# Design review: a helical minibinder against a Bradyrhizobium response regulator

The target is a response regulator from Bradyrhizobium, a member of the family that relays signals in bacterial two-component systems. Its chosen site poses a mixed chemical problem. A greasy helical surface needs nonpolar cover, yet acidic residues surround it and penalize any binder that brings only grease or the wrong charge. Every structure and every binding outcome described here was computed, and none was measured.

Target sequence: MMTQASMSESHELADPTDRSPDDKVAPAADEPNDHVDQSRAVLIVEDDFLIAMQAEAALLDAGFRVTGIATTAEEALTMAREQKPALAIMDIRLAGRRDGVEAAGDLFRELGLRCVFATAHDDLLTRTRAEPFAPLGWLSKPYTMASLTSVVRAALTRPA

The binder is a 73-residue minibinder with three helices.

Starting design: SELEERIERVAEELYEFLRRHDGRYDPRQPEMPYEMIVNQIEMYVRRGRMSAEEAIDRFERRLRRFLRRHARQ

On the target, Phe49, Leu50, Met53, Ala57 and Leu60 formed the nonpolar strip, with Asp48, Glu56, Asp61 and Glu75 supplying negative charge. In the starting model, the binder's Leu14, Leu18, Met36, Phe59, Leu63 and Phe66 covered the strip, while its Arg24, Arg47, Arg58, Arg62 and Arg69 paired with the acids. The binder's Asp22 sat near target Asp48, a pairing of like charges. Each variant below was built on the template, meaning the best design up to that point.

## Y44H + R46N

The Y44H + R46N variant, set against the template, was predicted to be a plainly weaker binder of the target. Binder Tyr44, on helix 2, had hydrogen-bonded to target Glu56 and rested against Leu60; neighboring Arg46 had no steady contact. No reliable pose emerged for the variant, so its new contacts are unknown. Histidine's smaller, more polar ring probably covered Leu60 less well, though the two replacements were not separated. The template stayed unchanged.

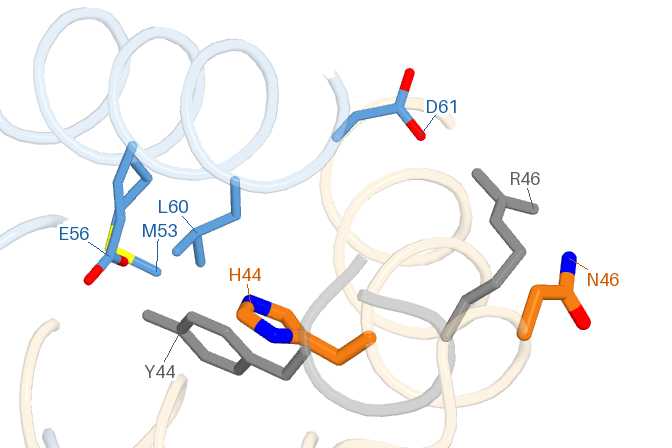
Y44H and R46N in close-up, old side chains gray and new ones orange, with target residues Met53, Glu56, Leu60 and Asp61 in blue. These views use one predicted model apiece and draw its polar contacts as dashes; the text follows the consensus of the predictions, so the two can differ.

## Q40L + F66I

Binding to the target was what was examined for the Q40L + F66I variant, and the predicted result was a plain loss relative to the template. Binder Gln40, on helix 2, had hydrogen-bonded to the backbone of target Met53 and to Glu56, while Phe66 on helix 3 had covered target Phe49. Leucine cannot hydrogen-bond through its side chain, which may have cost the Gln40 interactions. The model gave no trustworthy pose, and the share owed to F66I is unknown. Neither replacement was kept.

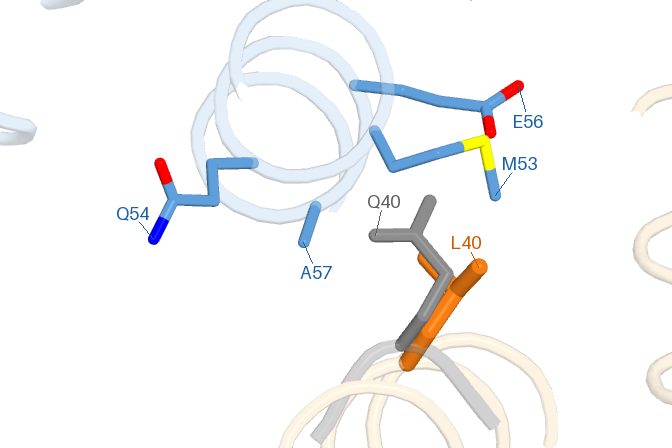
Q40L in close-up beside target residues Met53, Gln54, Glu56 and Ala57.

## F59H

F59H was, by prediction, a large loss for binding. Binder Phe59, on helix 3, had lain against target Phe49 and Met53, in the greasy part of the site. This replacement was tested alone, so the drop belongs to it. Histidine is still aromatic but more polar, a likely poor trade between two nonpolar partners. The variant's own pose was too uncertain to show what contacts survived, and Phe59 stayed in the template.

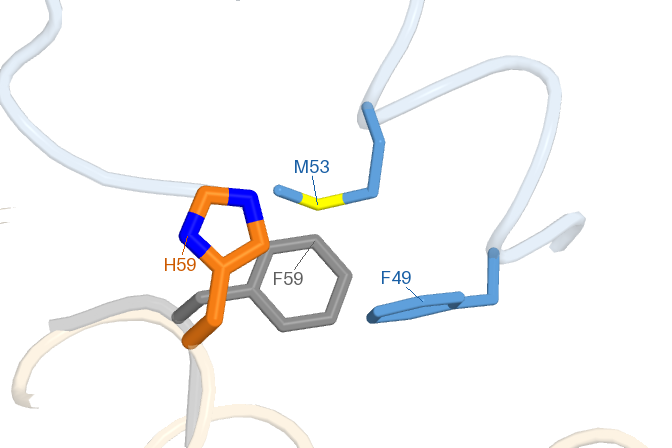
F59H laid onto the earlier design's pose, with target residues Phe49 and Met53.

## L18I + M36G

Status of L18I + M36G: predicted affinity plainly diminished versus the template. Binder Leu18, on helix 1, had touched target Leu50, and Met36, on helix 2, had covered Leu50 and Met53. Glycine has no side chain with which to cover anything, so M36G plausibly left those two residues exposed. L18I was a much milder change, but the pair was never split, and the model offered no dependable pose. Leu18 and Met36 were retained.

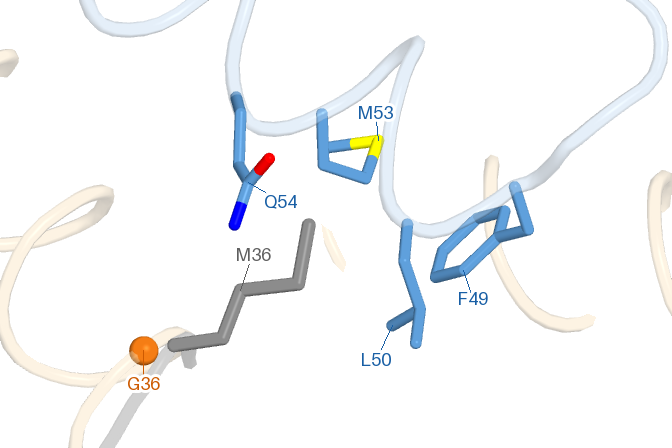
M36G laid onto the earlier design's pose, with target residues Phe49, Leu50, Met53 and Gln54.

## R46F + R47L

I'd call R46F + R47L a predicted loser for binding the target, by a plain margin. Binder Arg47, on helix 2, had lain along target Leu60 and formed a salt bridge with Asp61; Arg46 had made no steady contact. Leucine could still suit Leu60 but carries no charge for Asp61, which may explain part of the loss. The effect of R46F cannot be told apart, and the new pose was unresolved. Both arginines remained.

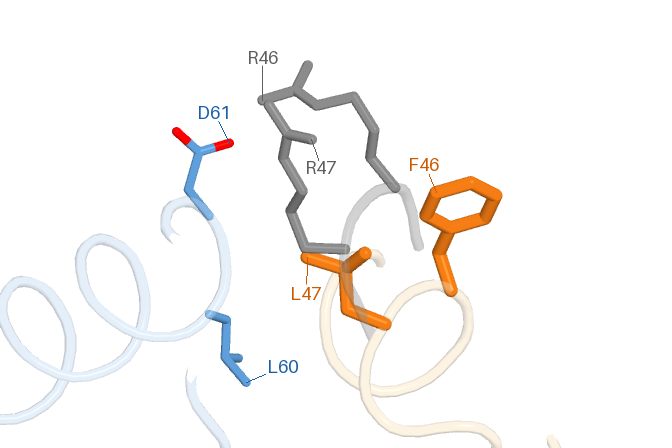
R46F and R47L in close-up beside target residues Leu60 and Asp61.

## M43V

The M43V variant would presumably show stronger binding than the template, a plain predicted improvement from a single replacement. Binder Met43, on helix 2, had touched target Ala57 and Asp61; Val43 touched Ala57 and Leu60 instead. The smaller nonpolar side chain may have suited this nonpolar pair. The pose also shifted, and binder Arg69 lost its hydrogen bond to target Thr71, so the contact changes were not all favorable. M43V was carried forward.

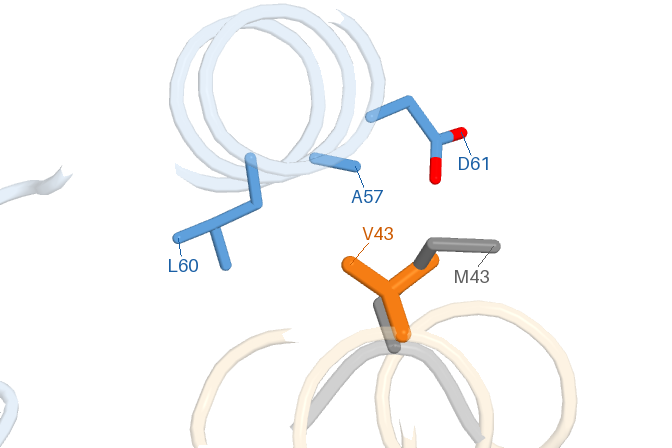
M43V in close-up, the old binder laid onto the new pose, with target residues Ala57, Leu60 and Asp61.

## L3I + M36F

The L3I + M36F variant, set against the template, was predicted to be a far stronger binder of the target. Binder residue 3, on helix 1, had no steady target contact before or after. At position 36, methionine had covered target Phe49, Leu50 and Met53; phenylalanine covered Leu50, Met53 and Gln54. A large aromatic side chain plausibly suits this nonpolar patch, but L3I was not tested separately. The pose moved, and binder Arg69 regained its hydrogen bond to target Thr71. Both replacements joined the template.

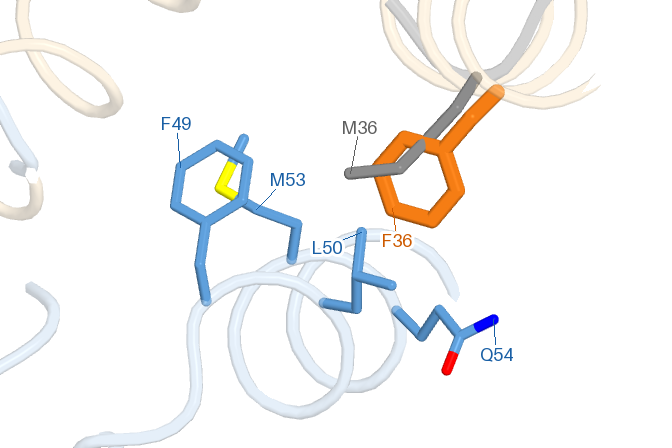
M36F in close-up beside target residues Phe49, Leu50, Met53 and Gln54.

## F36N + R65I

Binding to the target was what was examined for the F36N + R65I variant, and the predicted result was a large loss relative to the template. Binder Phe36 had covered target Leu50, Met53 and Gln54. Arg65, on helix 3, had made only loose contact with its surroundings, which included target Asp22, Asp23 and Glu75. The variant put a polar side chain against the greasy patch and removed a positive charge near acids; either could have hurt. With no confident placement, the blame cannot be divided. The template kept Phe36 and Arg65.

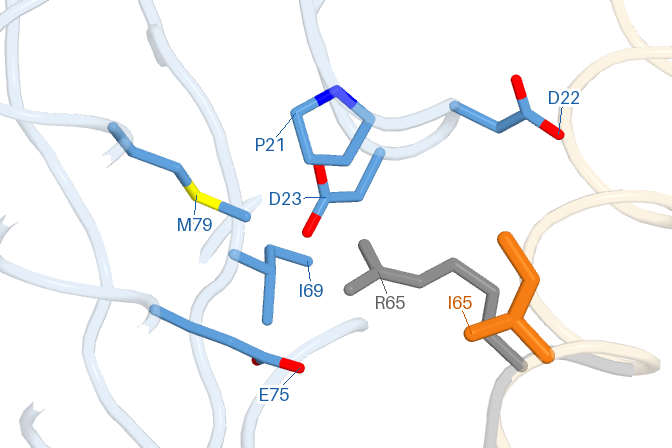
R65I laid onto the earlier design's pose, with target residues Pro21, Asp22, Asp23, Ile69, Glu75 and Met79.

## V45Q + G48L + E53A + H70K

V45Q + G48L + E53A + H70K was, by prediction, a large gain for binding. None of the four original binder residues had a steady target contact. Afterward only Leu48, on helix 2, had one, against target Leu60, where a nonpolar side chain is a natural partner. The pose shifted as well, and binder Phe66 gained contact with target Ile69. These changes may have contributed, but the four replacements came together and none can claim the gain. All four entered the template.

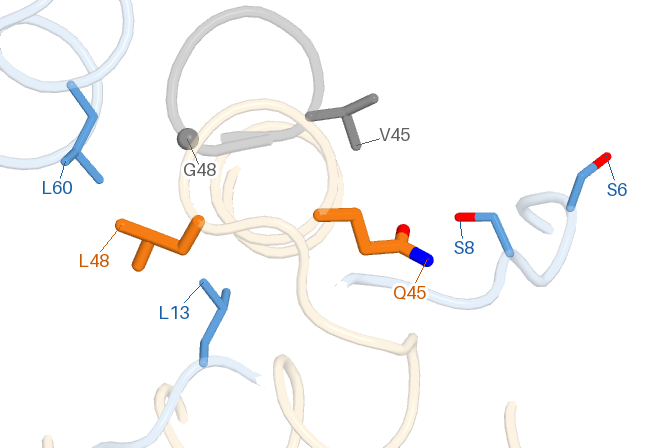
V45Q and G48L in close-up beside target residues Ser6, Ser8, Leu13 and Leu60.

## R62Y

Status of R62Y: predicted affinity retained from the template. Binder Arg62, on helix 3, had touched target Met53 and Ile69 and formed a salt bridge with Glu56. Tyr62 kept both nonpolar contacts but lost the charge pairing. Its aromatic ring may have compensated along the greasy surface. The pose shifted, and binder Arg69 newly touched target Ala95. With no clear advantage, the template kept Arg62.

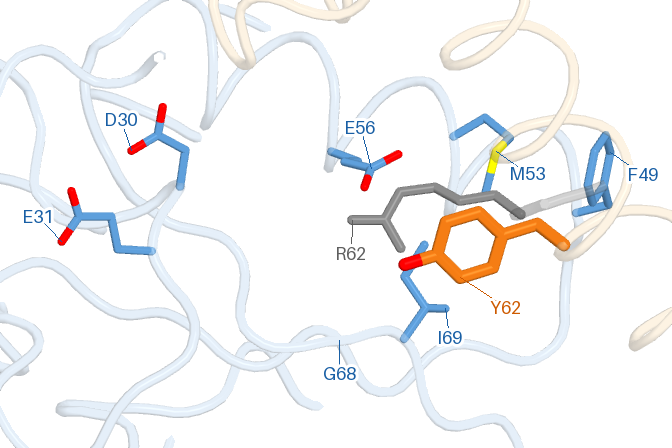
R62Y in close-up beside target residues Asp30, Glu31, Phe49, Met53, Glu56, Gly68 and Ile69.

## D57R

I'd call D57R neutral for binding the target, as predicted. Binder residue 57, on helix 3, had no steady target contact as aspartate and none as arginine. Even a reversal of charge had little visible consequence here, presumably because the side chain was too far from the target to matter. The pose shifted without changing the outcome appreciably, and Asp57 stayed.

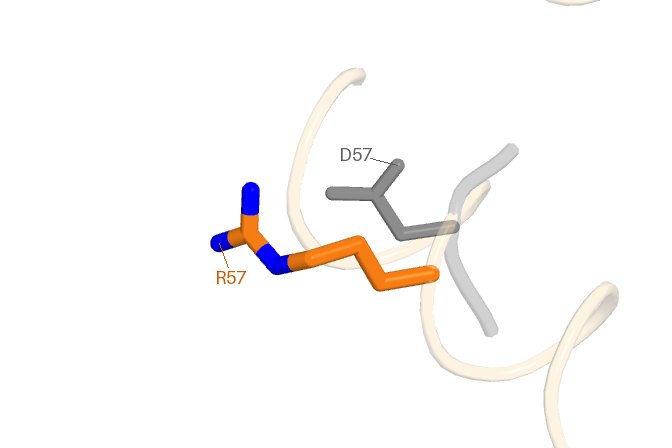
D57R in close-up, with no target residue near enough to be drawn.

## R49I + L63R

The R49I + L63R variant would presumably show weaker binding than the template, by a plain predicted margin. Binder residue 49, in a loop, touched nothing on the target before or after. Residue 63, on helix 3, kept contact with target Phe49, but through arginine instead of leucine. Charge is a doubtful match for that nonpolar partner. The pose also shifted, and binder Arg65 lost its hydrogen bond to the backbone of target Ile69. The two replacements were not separated, and neither was adopted.

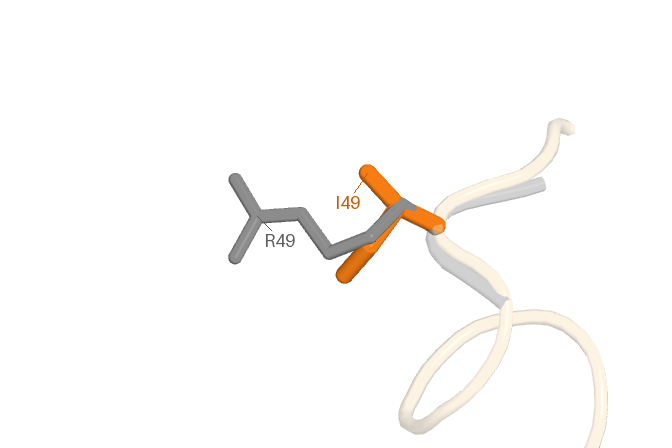
R49I in close-up, the old binder laid onto the new pose, with no target residue near enough to be drawn.

## S51T

The S51T variant, set against the template, was predicted to be an equivalent binder of the target. Binder Ser51 sat in a loop without steady target contact, and Thr51 did the same. The replacement added little bulk and kept the hydroxyl group, so a small effect was unsurprising. Although the pose shifted, Ser51 remained in the template.

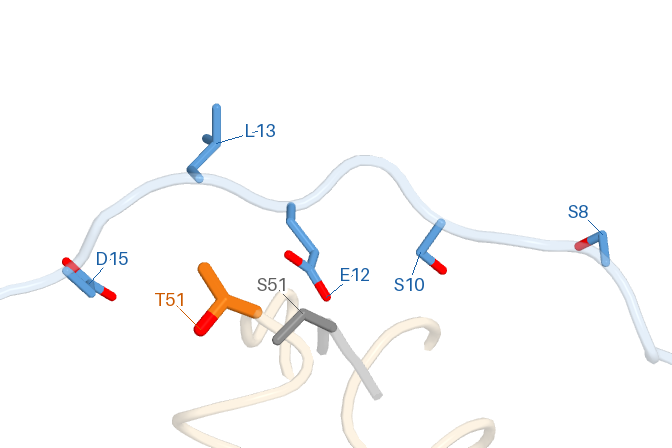
S51T in close-up beside target residues Ser8, Ser10, Glu12, Leu13 and Asp15.

## R61Q

Binding to the target was what was examined for the R61Q variant, and the predicted result was parity with the template. Binder residue 61, on helix 3, made no steady target contact as arginine or glutamine, which probably explains why losing its charge mattered little. The pose shifted, and binder Arg69 no longer touched target Thr71, without a noticeable penalty. Arg61 stayed.

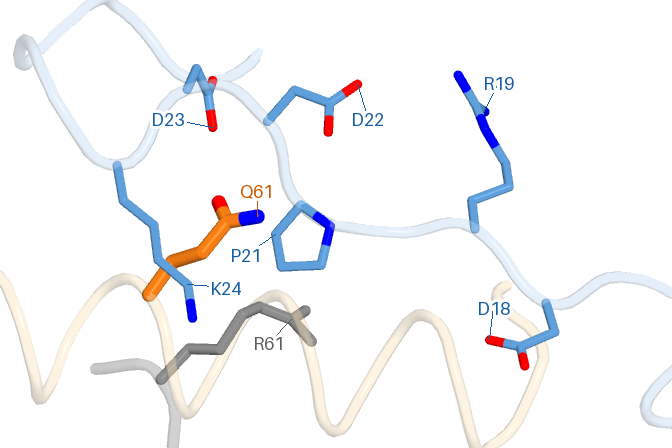
R61Q in close-up beside target residues Asp18, Arg19, Pro21, Asp22, Asp23 and Lys24.

## F36L + Q40L + R65H + F66H

F36L + Q40L + R65H + F66H was, by prediction, a plain loss for binding. Binder Leu36 kept target Leu50 and Gln54 but lost Met53. Leu40 touched Met53 and Ala57 without the former hydrogen bonds. His65 lost the salt bridge with target Glu75 and the hydrogen bond to the backbone of Ile69. His66 held only Phe49, where Phe66 had also reached Asp47, Asp48, Ile69 and Thr71. Binder Leu14 gained target Leu50, while Phe17 lost Phe49. Reduced nonpolar cover and lost polar pairing probably both counted, in unknown proportions. The template was unchanged.

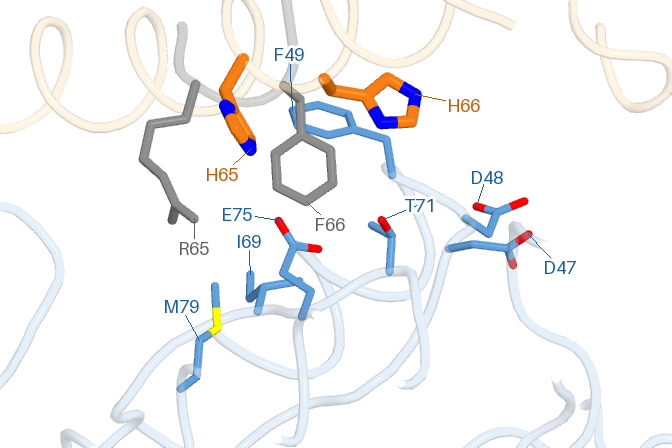
R65H and F66H in close-up beside target residues Asp47, Asp48, Phe49, Ile69, Thr71, Glu75 and Met79.

## I41V + R62Y

Status of I41V + R62Y: predicted affinity retained from the template. Binder residue 41, on helix 2, lacked steady target contact in either form. Tyr62 again held target Met53 and Ile69 while giving up the salt bridge with Glu56, as it had when tested alone. The repeated parity suggests that tyrosine's nonpolar contact can stand in for arginine's charge here. Neither replacement was carried forward.

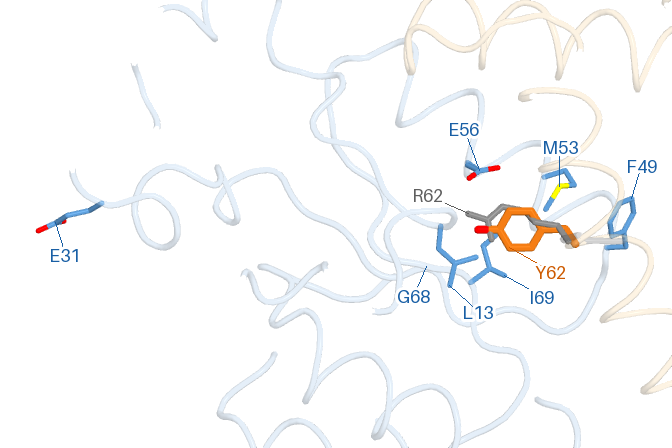
R62Y in close-up beside target residues Leu13, Glu31, Phe49, Met53, Glu56, Gly68 and Ile69.

## E42R

I'd call E42R neutral for binding the target, again as a prediction. Binder residue 42, on helix 2, had no steady target contact as glutamate or as arginine. Its distance from the target presumably muted the charge reversal. The pose shifted, but Glu42 stayed in the template.

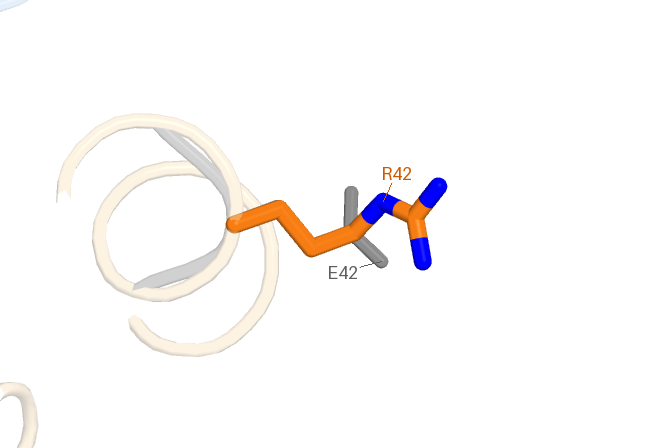
E42R in close-up, the old binder laid onto the new pose, with no target residue near enough to be drawn.

## The best design and what this target wants

The overall best was the template formed by L3I, M36F, M43V, V45Q, G48L, E53A and H70K together. It was predicted to bind far more strongly than the starting design, with a confidently modeled interface.

Final design: SEIEERIERVAEELYEFLRRHDGRYDPRQPEMPYEFIVNQIEVYQRRLRMSAAEAIDRFERRLRRFLRRKARQ

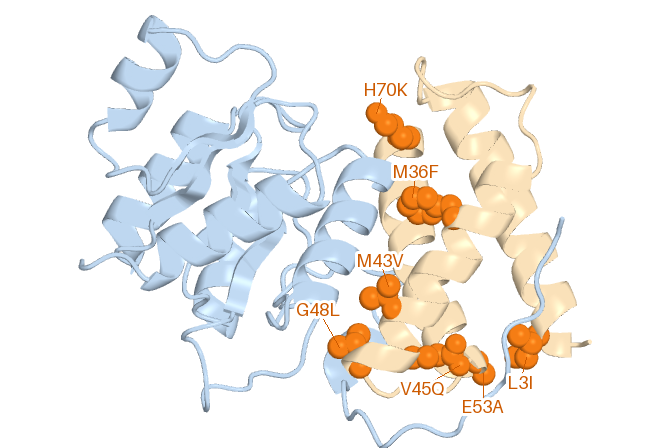
The whole complex, target pale blue and binder pale orange, with the side chains that differ from the start shown as orange spheres.

The predictions favor a binder that covers the target's nonpolar strip and answers the acids around it. Binder position 59 has the clearest demand: keep phenylalanine against target Phe49 and Met53, since histidine alone brought a large predicted loss. Position 43 favors valine over methionine, also on single-replacement evidence.

Position 36 appears to want a large nonpolar side chain, with phenylalanine the best choice seen. Glycine, asparagine and leucine all appeared in weaker variants, but always with other replacements. Similar doubt covers keeping Phe66, Leu63 and Tyr44, and Leu48 against target Leu60 is promising but unproven by itself.

For polar contacts, the predictions favor keeping Gln40 near target Met53 and Glu56, Arg47 near Asp61, and Arg65 near Ile69 and Glu75, although none was isolated. Position 62 is more forgiving, accepting arginine or tyrosine. Positions 42, 51, 57 and 61 lie away from steady contact, and the replacements tried there changed little.

The main things to avoid are polar substitutions in the greasy center, loss of side-chain bulk at position 36, and casual removal of arginines that face acids. Each is a modeled preference, best tested one replacement at a time.